Reshaping a minibinder against a cupin domain protein

The target is a cupin type-2 domain-containing protein from candidate division NC10: MIVHISEVEGYEAPGELTRVLRFLVDAERTNMRKLTAVMLELEPGQKTHVASHPAEEIYIILEGHPLVRVGDEERTVGPETVLAIASNEPHQISAPEDKVRCFTVASDPPLVVEARRSWKRVK

The starting design is a minibinder of 86 residues: MSVSDEELDEVFRLAKELVKEMFPGAYEEYEEYLDELPRDPEVRKEFRRLVREIKRMGDLSPREIGRALVLFMIEAAKELRRRRAQ

The predicted pose of the binder on its target:
Amino acid sequence: MIVHISEVEGYEAPGELTRVLRFLVDAERTNMRKLTAVMLELEPGQKTHVASHPAEEIYIILEGHPLVRVGDEERTVGPETVLAIASNEPHQISAPEDKVRCFTVASDPPLVVEARRSWKRVK
Amino acid sequence: MSVSDEELDEVFRLAKELVKEMFPGAYEEYEEYLDELPRDPEVRKEFRRLVREIKRMGDLSPREIGRALVLFMIEAAKELRRRRAQ
């Protein structure tokens, strides 16, 4: 599968921790079963919840200047920054200044497919 | 900082409720194992460690801590089922 990010619709998580996820690569769209790729989008003032889970993740910041927290590290970073998130390492990303776009890959893909079925679709 | 058994049990309950809200199919499939997690000594020890680590990231409510651990709960339930299936 070859796709431009703009071709992939987003899902808006409800409530106080509103954010947009675009499921670029998952088991519903492809035959890939071991990896999931998701675009995370945060408008200014938005943040993810704190998360800790067995799946390892890699984040690459494509746009914006997020405040990123991974384990004991906390930094404001810019585009082309890479985050390595080990198994169960607590992490959070927020957009205190500007819109953030972050490409993510996760091992042993989480059950994000089911969650998005209850979420609002966006462009 | 220490995490009491009462606090830990509250976070387990809230995380399970959040699994049902966010991942209803996973909840239905793994409910039996999700119910057992608070009584599994190894899961309980790891869960307590993770709650302590998450609390160091800020002043989080029990529900916010539970939300941080929703995917951990699901993966722990899957692992428990897999071990029983050999």

The site consists mostly of target loops, including H49 to P54 and N88 to P90, with the charged R69 and D72 and a nonpolar patch at L111 and A115. The binder meets it with helices 3 and 4 and the loop residues F23 and L60. All structures, and the effect of each sequence change, are inferred by computation rather than measured. Each step is made on the best design so far, the baseline, and compared with it.

Step 1 is L71->E. Its status: predicted affinity is about that of the baseline. L71, on binder helix 4, lies against target H53, and glutamate keeps that contact while also reaching target L111. Its methylene groups may stand in for part of the leucine. With no clear gain, the baseline keeps L71.

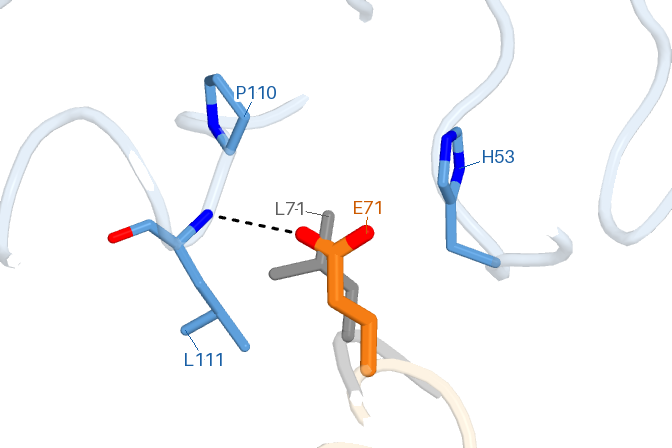
L71->E, with the old side chain in gray, the new one in orange, and target H53, P110 and L111 in blue. Only one of the repeated predictions is pictured each time, with dashes for its possible hydrogen bonds; some don't hold up in repeat predictions, and the text doesn't count them.

Step 2 is F23->N. With it, the modelled complex seems far more loosely bound. The binder's F23 rests on target L111 and A115, whereas the asparagine variant cannot be placed reliably on the target. A small polar amide is probably a poor cover for this nonpolar patch, and F23 stays.

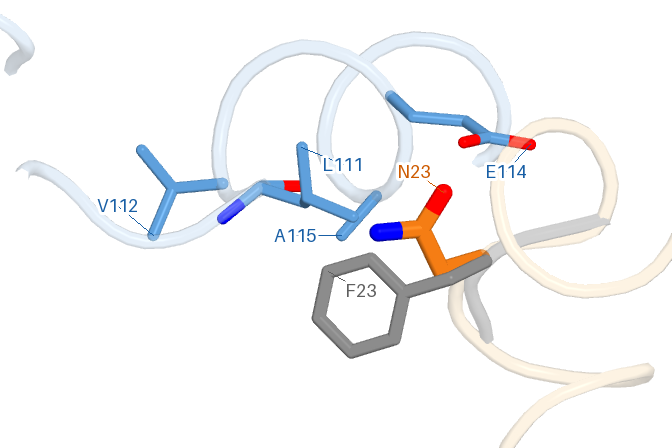
F23->N, laid onto the earlier design's pose, beside target L111, V112, E114 and A115.

Step 3 combines G25->N, L60->V and A68->W. These substitutions severely compromise predicted affinity and are dropped. In the baseline, G25 has no lasting contact, L60 lies on target V50, and A68 fits against target V50 and A51 while sharing a backbone hydrogen bond with target S52. The variant has no dependable pose. Where backbones come this close, tryptophan may not fit, although its effect is not isolated.

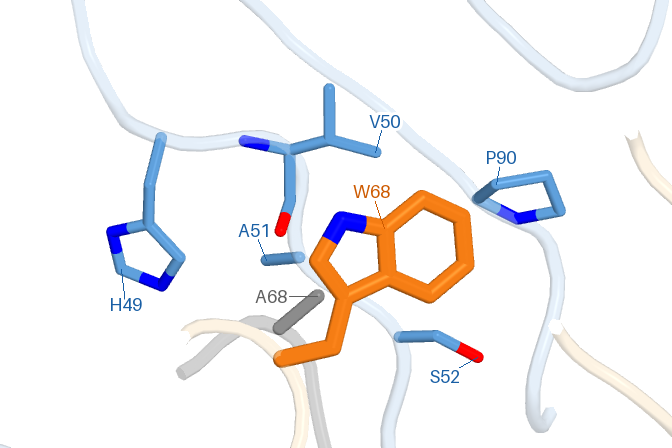
A68->W among target H49, V50, A51, S52 and P90.

Step 4 makes M22->A, F23->L, M57->Q and R67->Q. Predicted affinity falls far below the baseline, which stands. Beforehand, binder M22 grazes target A115, F23 covers the nonpolar patch, and R67 lies on target H49. M57, on helix 3, nestles among target V50, R69, P90 and H91. With so much altered and no trustworthy pose afterward, no single substitution can be blamed.

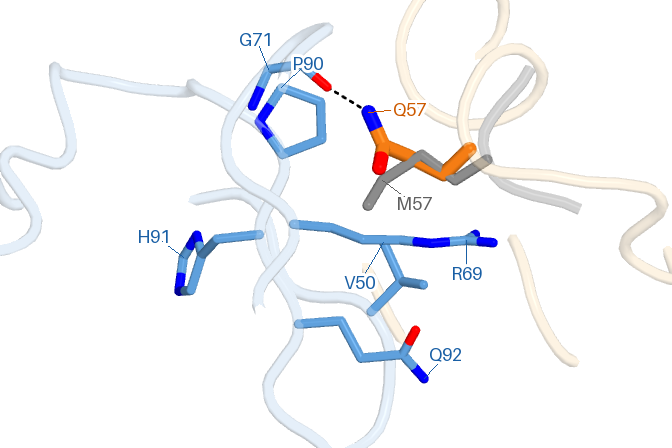
M57->Q with target V50, R69, P90 and H91.

Step 5 is L71->I. The computed complex seems about as tightly bound as before. Isoleucine leans on target H53 as leucine does, so this contact appears indifferent to where the side chain branches. The baseline is unchanged.

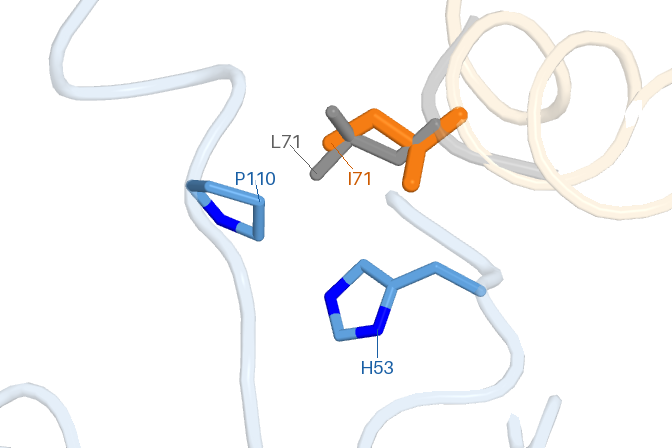
L71->I next to target H53 and P110.

Step 6 brings G25->Y, L50->H and A68->Y. The set sharply reduces expected affinity and is discarded. Binder L50, on helix 3, originally touches target N88, and the variant is too uncertainly placed to show new contacts. As in step 3, a large ring replaces the closely fitted A68, so crowding is plausible. Both steps also replace G25, however, and losing glycine's backbone freedom could matter too.

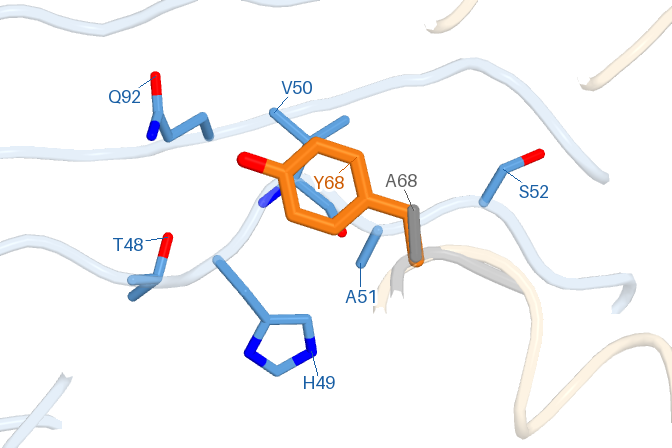
A68->Y, superimposed on the earlier pose, with target H49, V50, A51 and S52.

Step 7 is F23->Y. Its status: predicted affinity is greatly diminished, so the baseline keeps F23. The packing against target L111 and A115 gives way to an unsettled pose. Tyrosine adds only a hydroxyl, which suggests that, in this sequence, a polar tip is hard to accommodate at the patch.

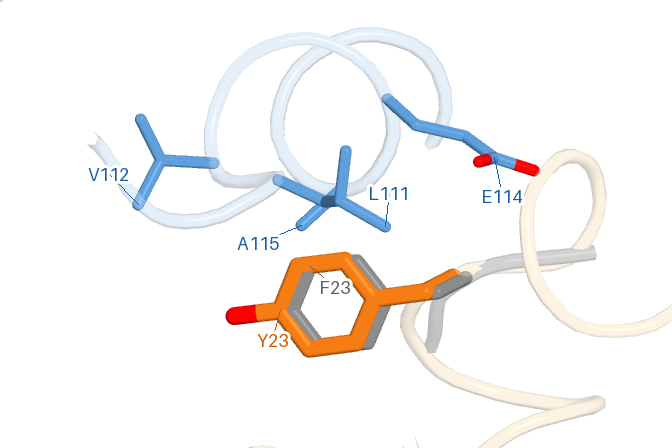
F23->Y, laid onto the earlier pose, near target L111, V112, E114 and A115.

Step 8 joins R56->A, L60->F and L71->V. With these, the modelled complex seems much looser, and none is kept. Alanine cannot form the salt bridge that binder R56 makes with target D72, while the other substitutions add bulk at target V50 and trim it at target H53. Any of these might contribute, and there is no reliable pose to decide among them.

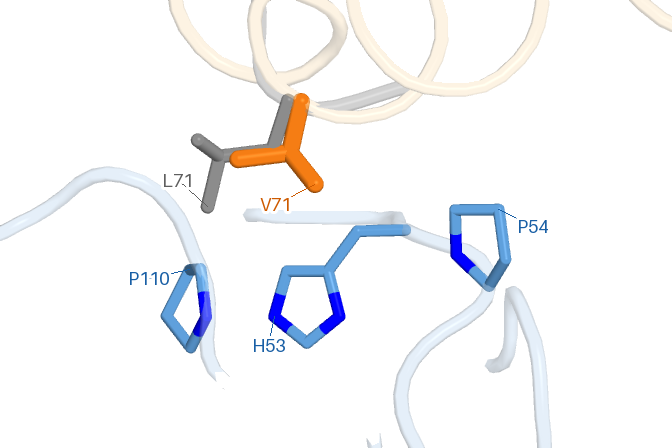
L71->V, set onto the earlier pose, with target H53, P54 and P110.

Step 9 is M57->L, L69->Y and L71->Q. The combination badly weakens predicted affinity and is set aside. A branched leucine replaces the flexible methionine near target V50 and P90, a ring replaces a leucine that just brushes target S52, and an amide replaces the leucine on target H53. No clear binding mode emerges. The earlier tolerance at binder position 71 points tentatively toward the other substitutions.

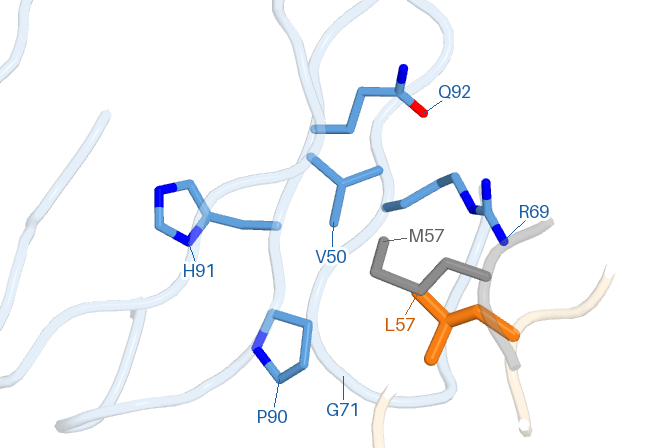
M57->L among target V50, R69, P90 and H91.

Step 10 introduces L50->P, M57->T and F72->Y. Predicted affinity is lower than that of the baseline, which remains in place. Binder L50 and M57 both pack against the target from helix 3, while F72 only skims target S52, P54 and N88. The variant's placement is uncertain. Proline and threonine both suit helices poorly, so a disturbed helix 3 is one possible cause.

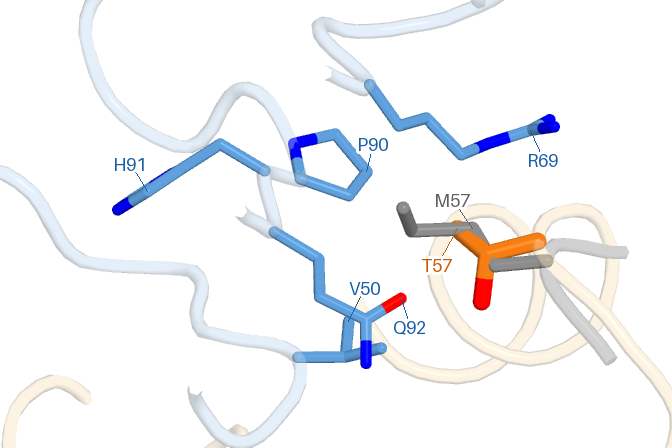
M57->T beside target V50, R69, P90 and H91.

Step 11 is R56->E. With it, the computed complex seems far more loosely bound. Binder R56 pairs with target D72, and the glutamate variant finds no convincing pose. The likely reason is that reversing the charge turns attraction into repulsion. R56 is retained.

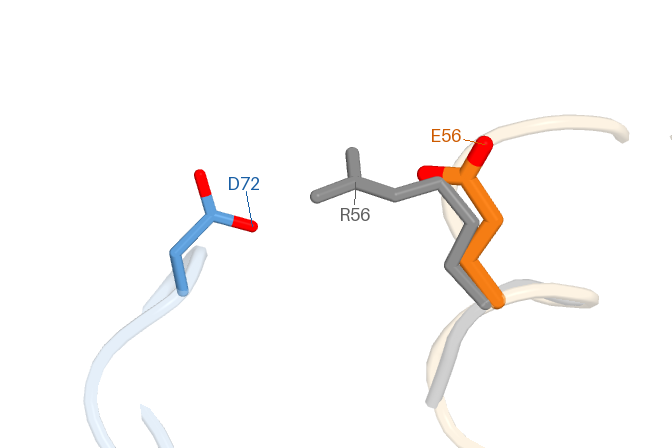
R56->E, overlaid on the earlier pose, with target D72.

Step 12 combines F23->Y, L50->V, R56->K and L71->Y. Together they leave predicted affinity about level, so the baseline does not change. Y23 covers target L111 and A115, binder V50 keeps the contact with target N88, K56 scarcely reaches target D72, and Y71 meets target V112 as well as H53. Elsewhere, binder E46 gains a hydrogen bond to target N88, and binder E53 touches target P90 but approaches the like-charged D72.

Notice that F23->Y, so costly alone, is tolerated here. The added contacts may compensate, though we cannot say which companion is responsible. A substitution's effect depends on the sequence around it.

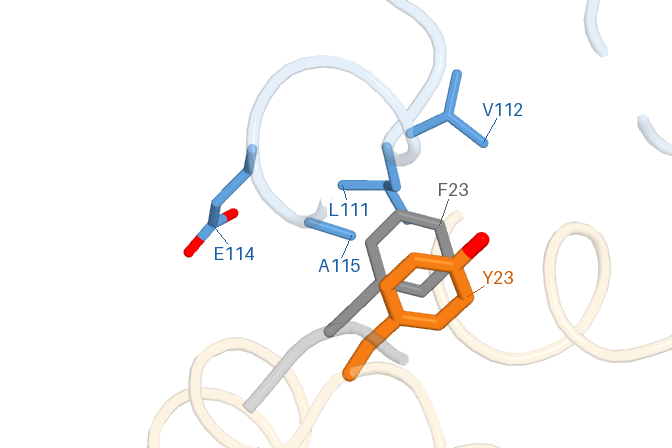
F23->Y with target L111, V112, E114 and A115.

Step 13 is R67->F. Its status: predicted affinity is improved, and this becomes the baseline. R67, on binder helix 4, rests on target H49 but holds its positive charge near target R19. Phenylalanine keeps the H49 contact and presumably relieves the repulsion. Binder M22 also gains a backbone hydrogen bond to target W119, and F23 now lies against that tryptophan, so part of the benefit may be indirect.

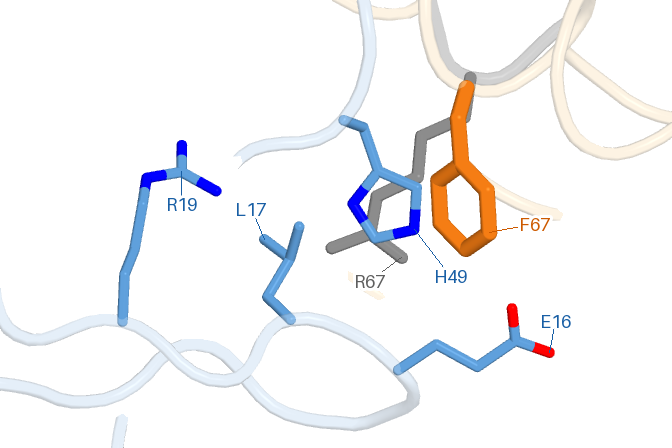
R67->F near target E16, L17, R19 and H49.

Step 14 makes F23->N, F67->N and K78->L. With these, the modelled complex seems more loosely bound, and they are dropped. Binder F23 by now touches target L111, E114 and W119, whereas N23 reaches only A115. N67 still meets target H49, and L78 finds target L111 where lysine had no stable contact. That addition apparently cannot make up for losing the aromatic rings.

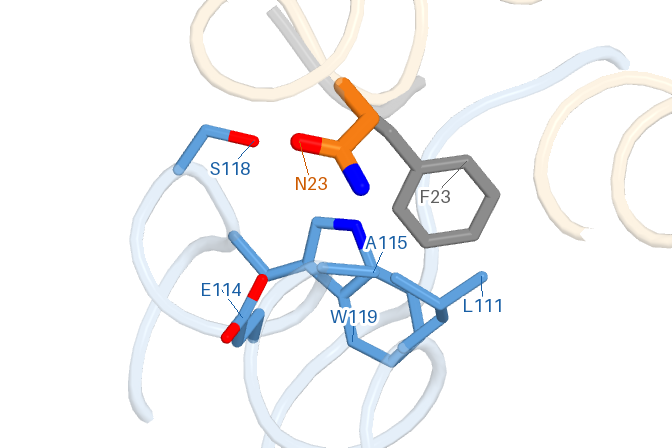
F23->N among target L111, E114, A115, S118 and W119.

Step 15 is M57->Q, R63->K and L69->F. These substitutions boost predicted affinity, and all enter the baseline. Q57 keeps methionine's contact with target P90 but trades the other packing for hydrogen bonds to target D72 and the backbone of target G71. Binder F69 settles on target S52, which leucine hardly reached. There are losses too: K63 gives up arginine's salt bridge with target E16, and binder A68 no longer packs against target V50 and A51.

An amide seems well suited to this polar loop, but the credit belongs to the set. Recall that M57->Q, with other partners, was part of a large predicted loss in step 4.

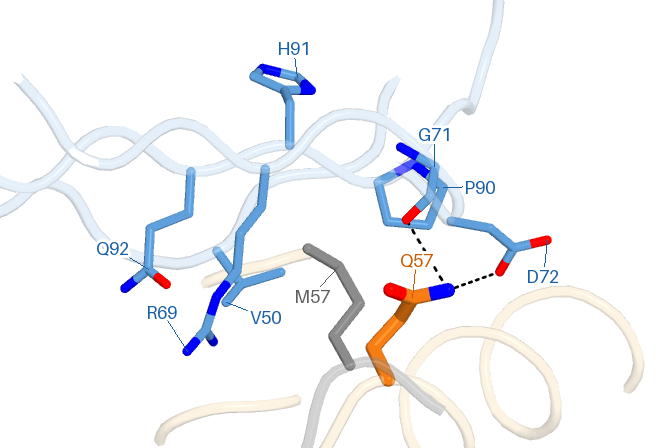
M57->Q with target V50, R69, G71, D72 and P90.

Step 16 brings E46->N, D59->N, L71->Y and E75->N. Predicted affinity rises above the baseline, and the whole set is carried forward. Where leucine touched only target H53, Y71 spreads across H53, P54, P110 and L111. N75 loses glutamate's contact with target P54 and its hydrogen bond to the backbone of target A55, and merely grazes L111. N46 loses a faint contact with target N88, while N59 lightly meets target R69 and D72.

The pose also shifts. Binder helix 1 gains contacts, with L18 on target H49 and E21 at target G15 and E16. Binder L50 leaves target N88, and binder E53 moves away from the like charge of target D72. The broad tyrosine ring may help, but it brought no net gain in step 12, so the shift and the removal of acidic groups may matter as much.

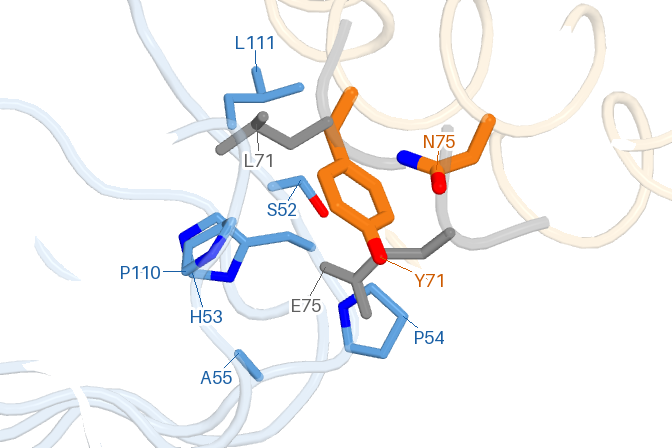
L71->Y and E75->N beside target H53, P54, A55, P110 and L111.

Step 17 combines E53->Q, N59->D and Y71->S. With these, the computed complex seems far more loosely bound, and the baseline holds. Serine keeps only target L111 from the tyrosine's contacts. Q53 loses a light touch on target S87 and N88, D59 loses one on target R69 and D72, and the new contacts of binder L18 and E21 disappear. This fits a role for Y71 in supporting the shifted pose, though its effect is not isolated.

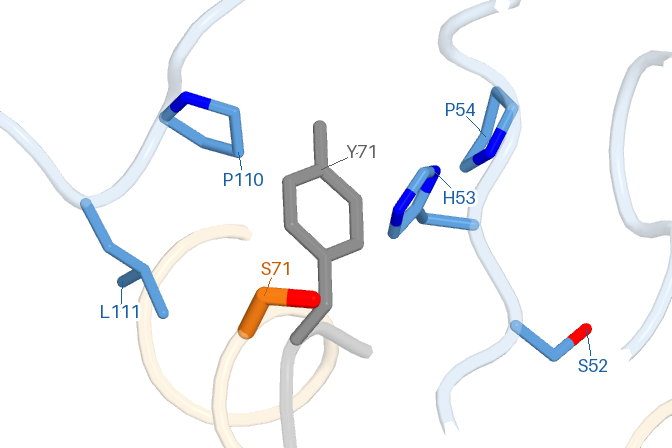
Y71->S with target S52, H53, P54, P110 and L111.

The best design overall comes from step 16. It carries E46->N, M57->Q, D59->N, R63->K, R67->F, L69->F, L71->Y and E75->N, has a confidently modelled interface, and is predicted to bind far better than the start.

Its sequence is: MSVSDEELDEVFRLAKELVKEMFPGAYEEYEEYLDELPRDPEVRKNFRRLVREIKRQGNLSPKEIGFAFVYFMINAAKELRRRRAQ

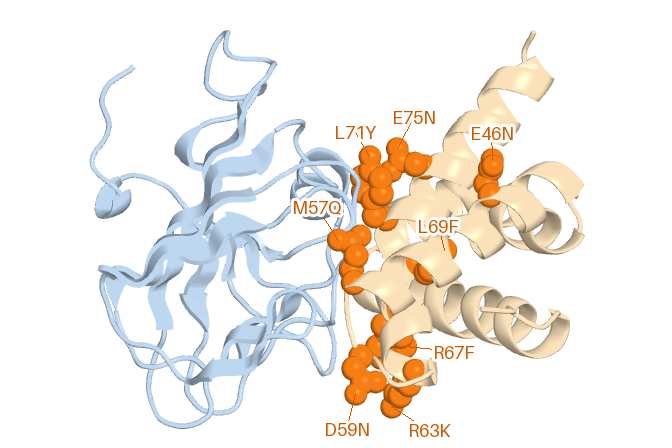
The whole final complex, with the target in pale blue, the binder in pale orange, and side chains that differ from the start as orange spheres.

What, then, does this target want from a binder? The predictions favor aromatic side chains on its nonpolar and histidine-bearing surfaces: binder F23 against target L111, A115 and W119, and binder Y71 and F72 around target H53 and P54. At binder position 67, near target R19, they prefer phenylalanine to arginine, the only gain traced to a single substitution. Around target V50 and P90, the favored design keeps a small A68 and the aliphatic I54 and L60, with Q57 beside target D72. Complementary charges complete the interface, pairing binder E29, E64 and K78 with target R117, R69 and E114, respectively.

The predictions disfavor a small polar residue at binder position 23, accept tyrosine there only alongside other changes, and penalize an acid at position 56 in the starting pose. With less certainty, because the substitutions came in groups, they also argue against large rings at position 68, proline in helix 3, and shrinking Y71 once it lies across the target's loops.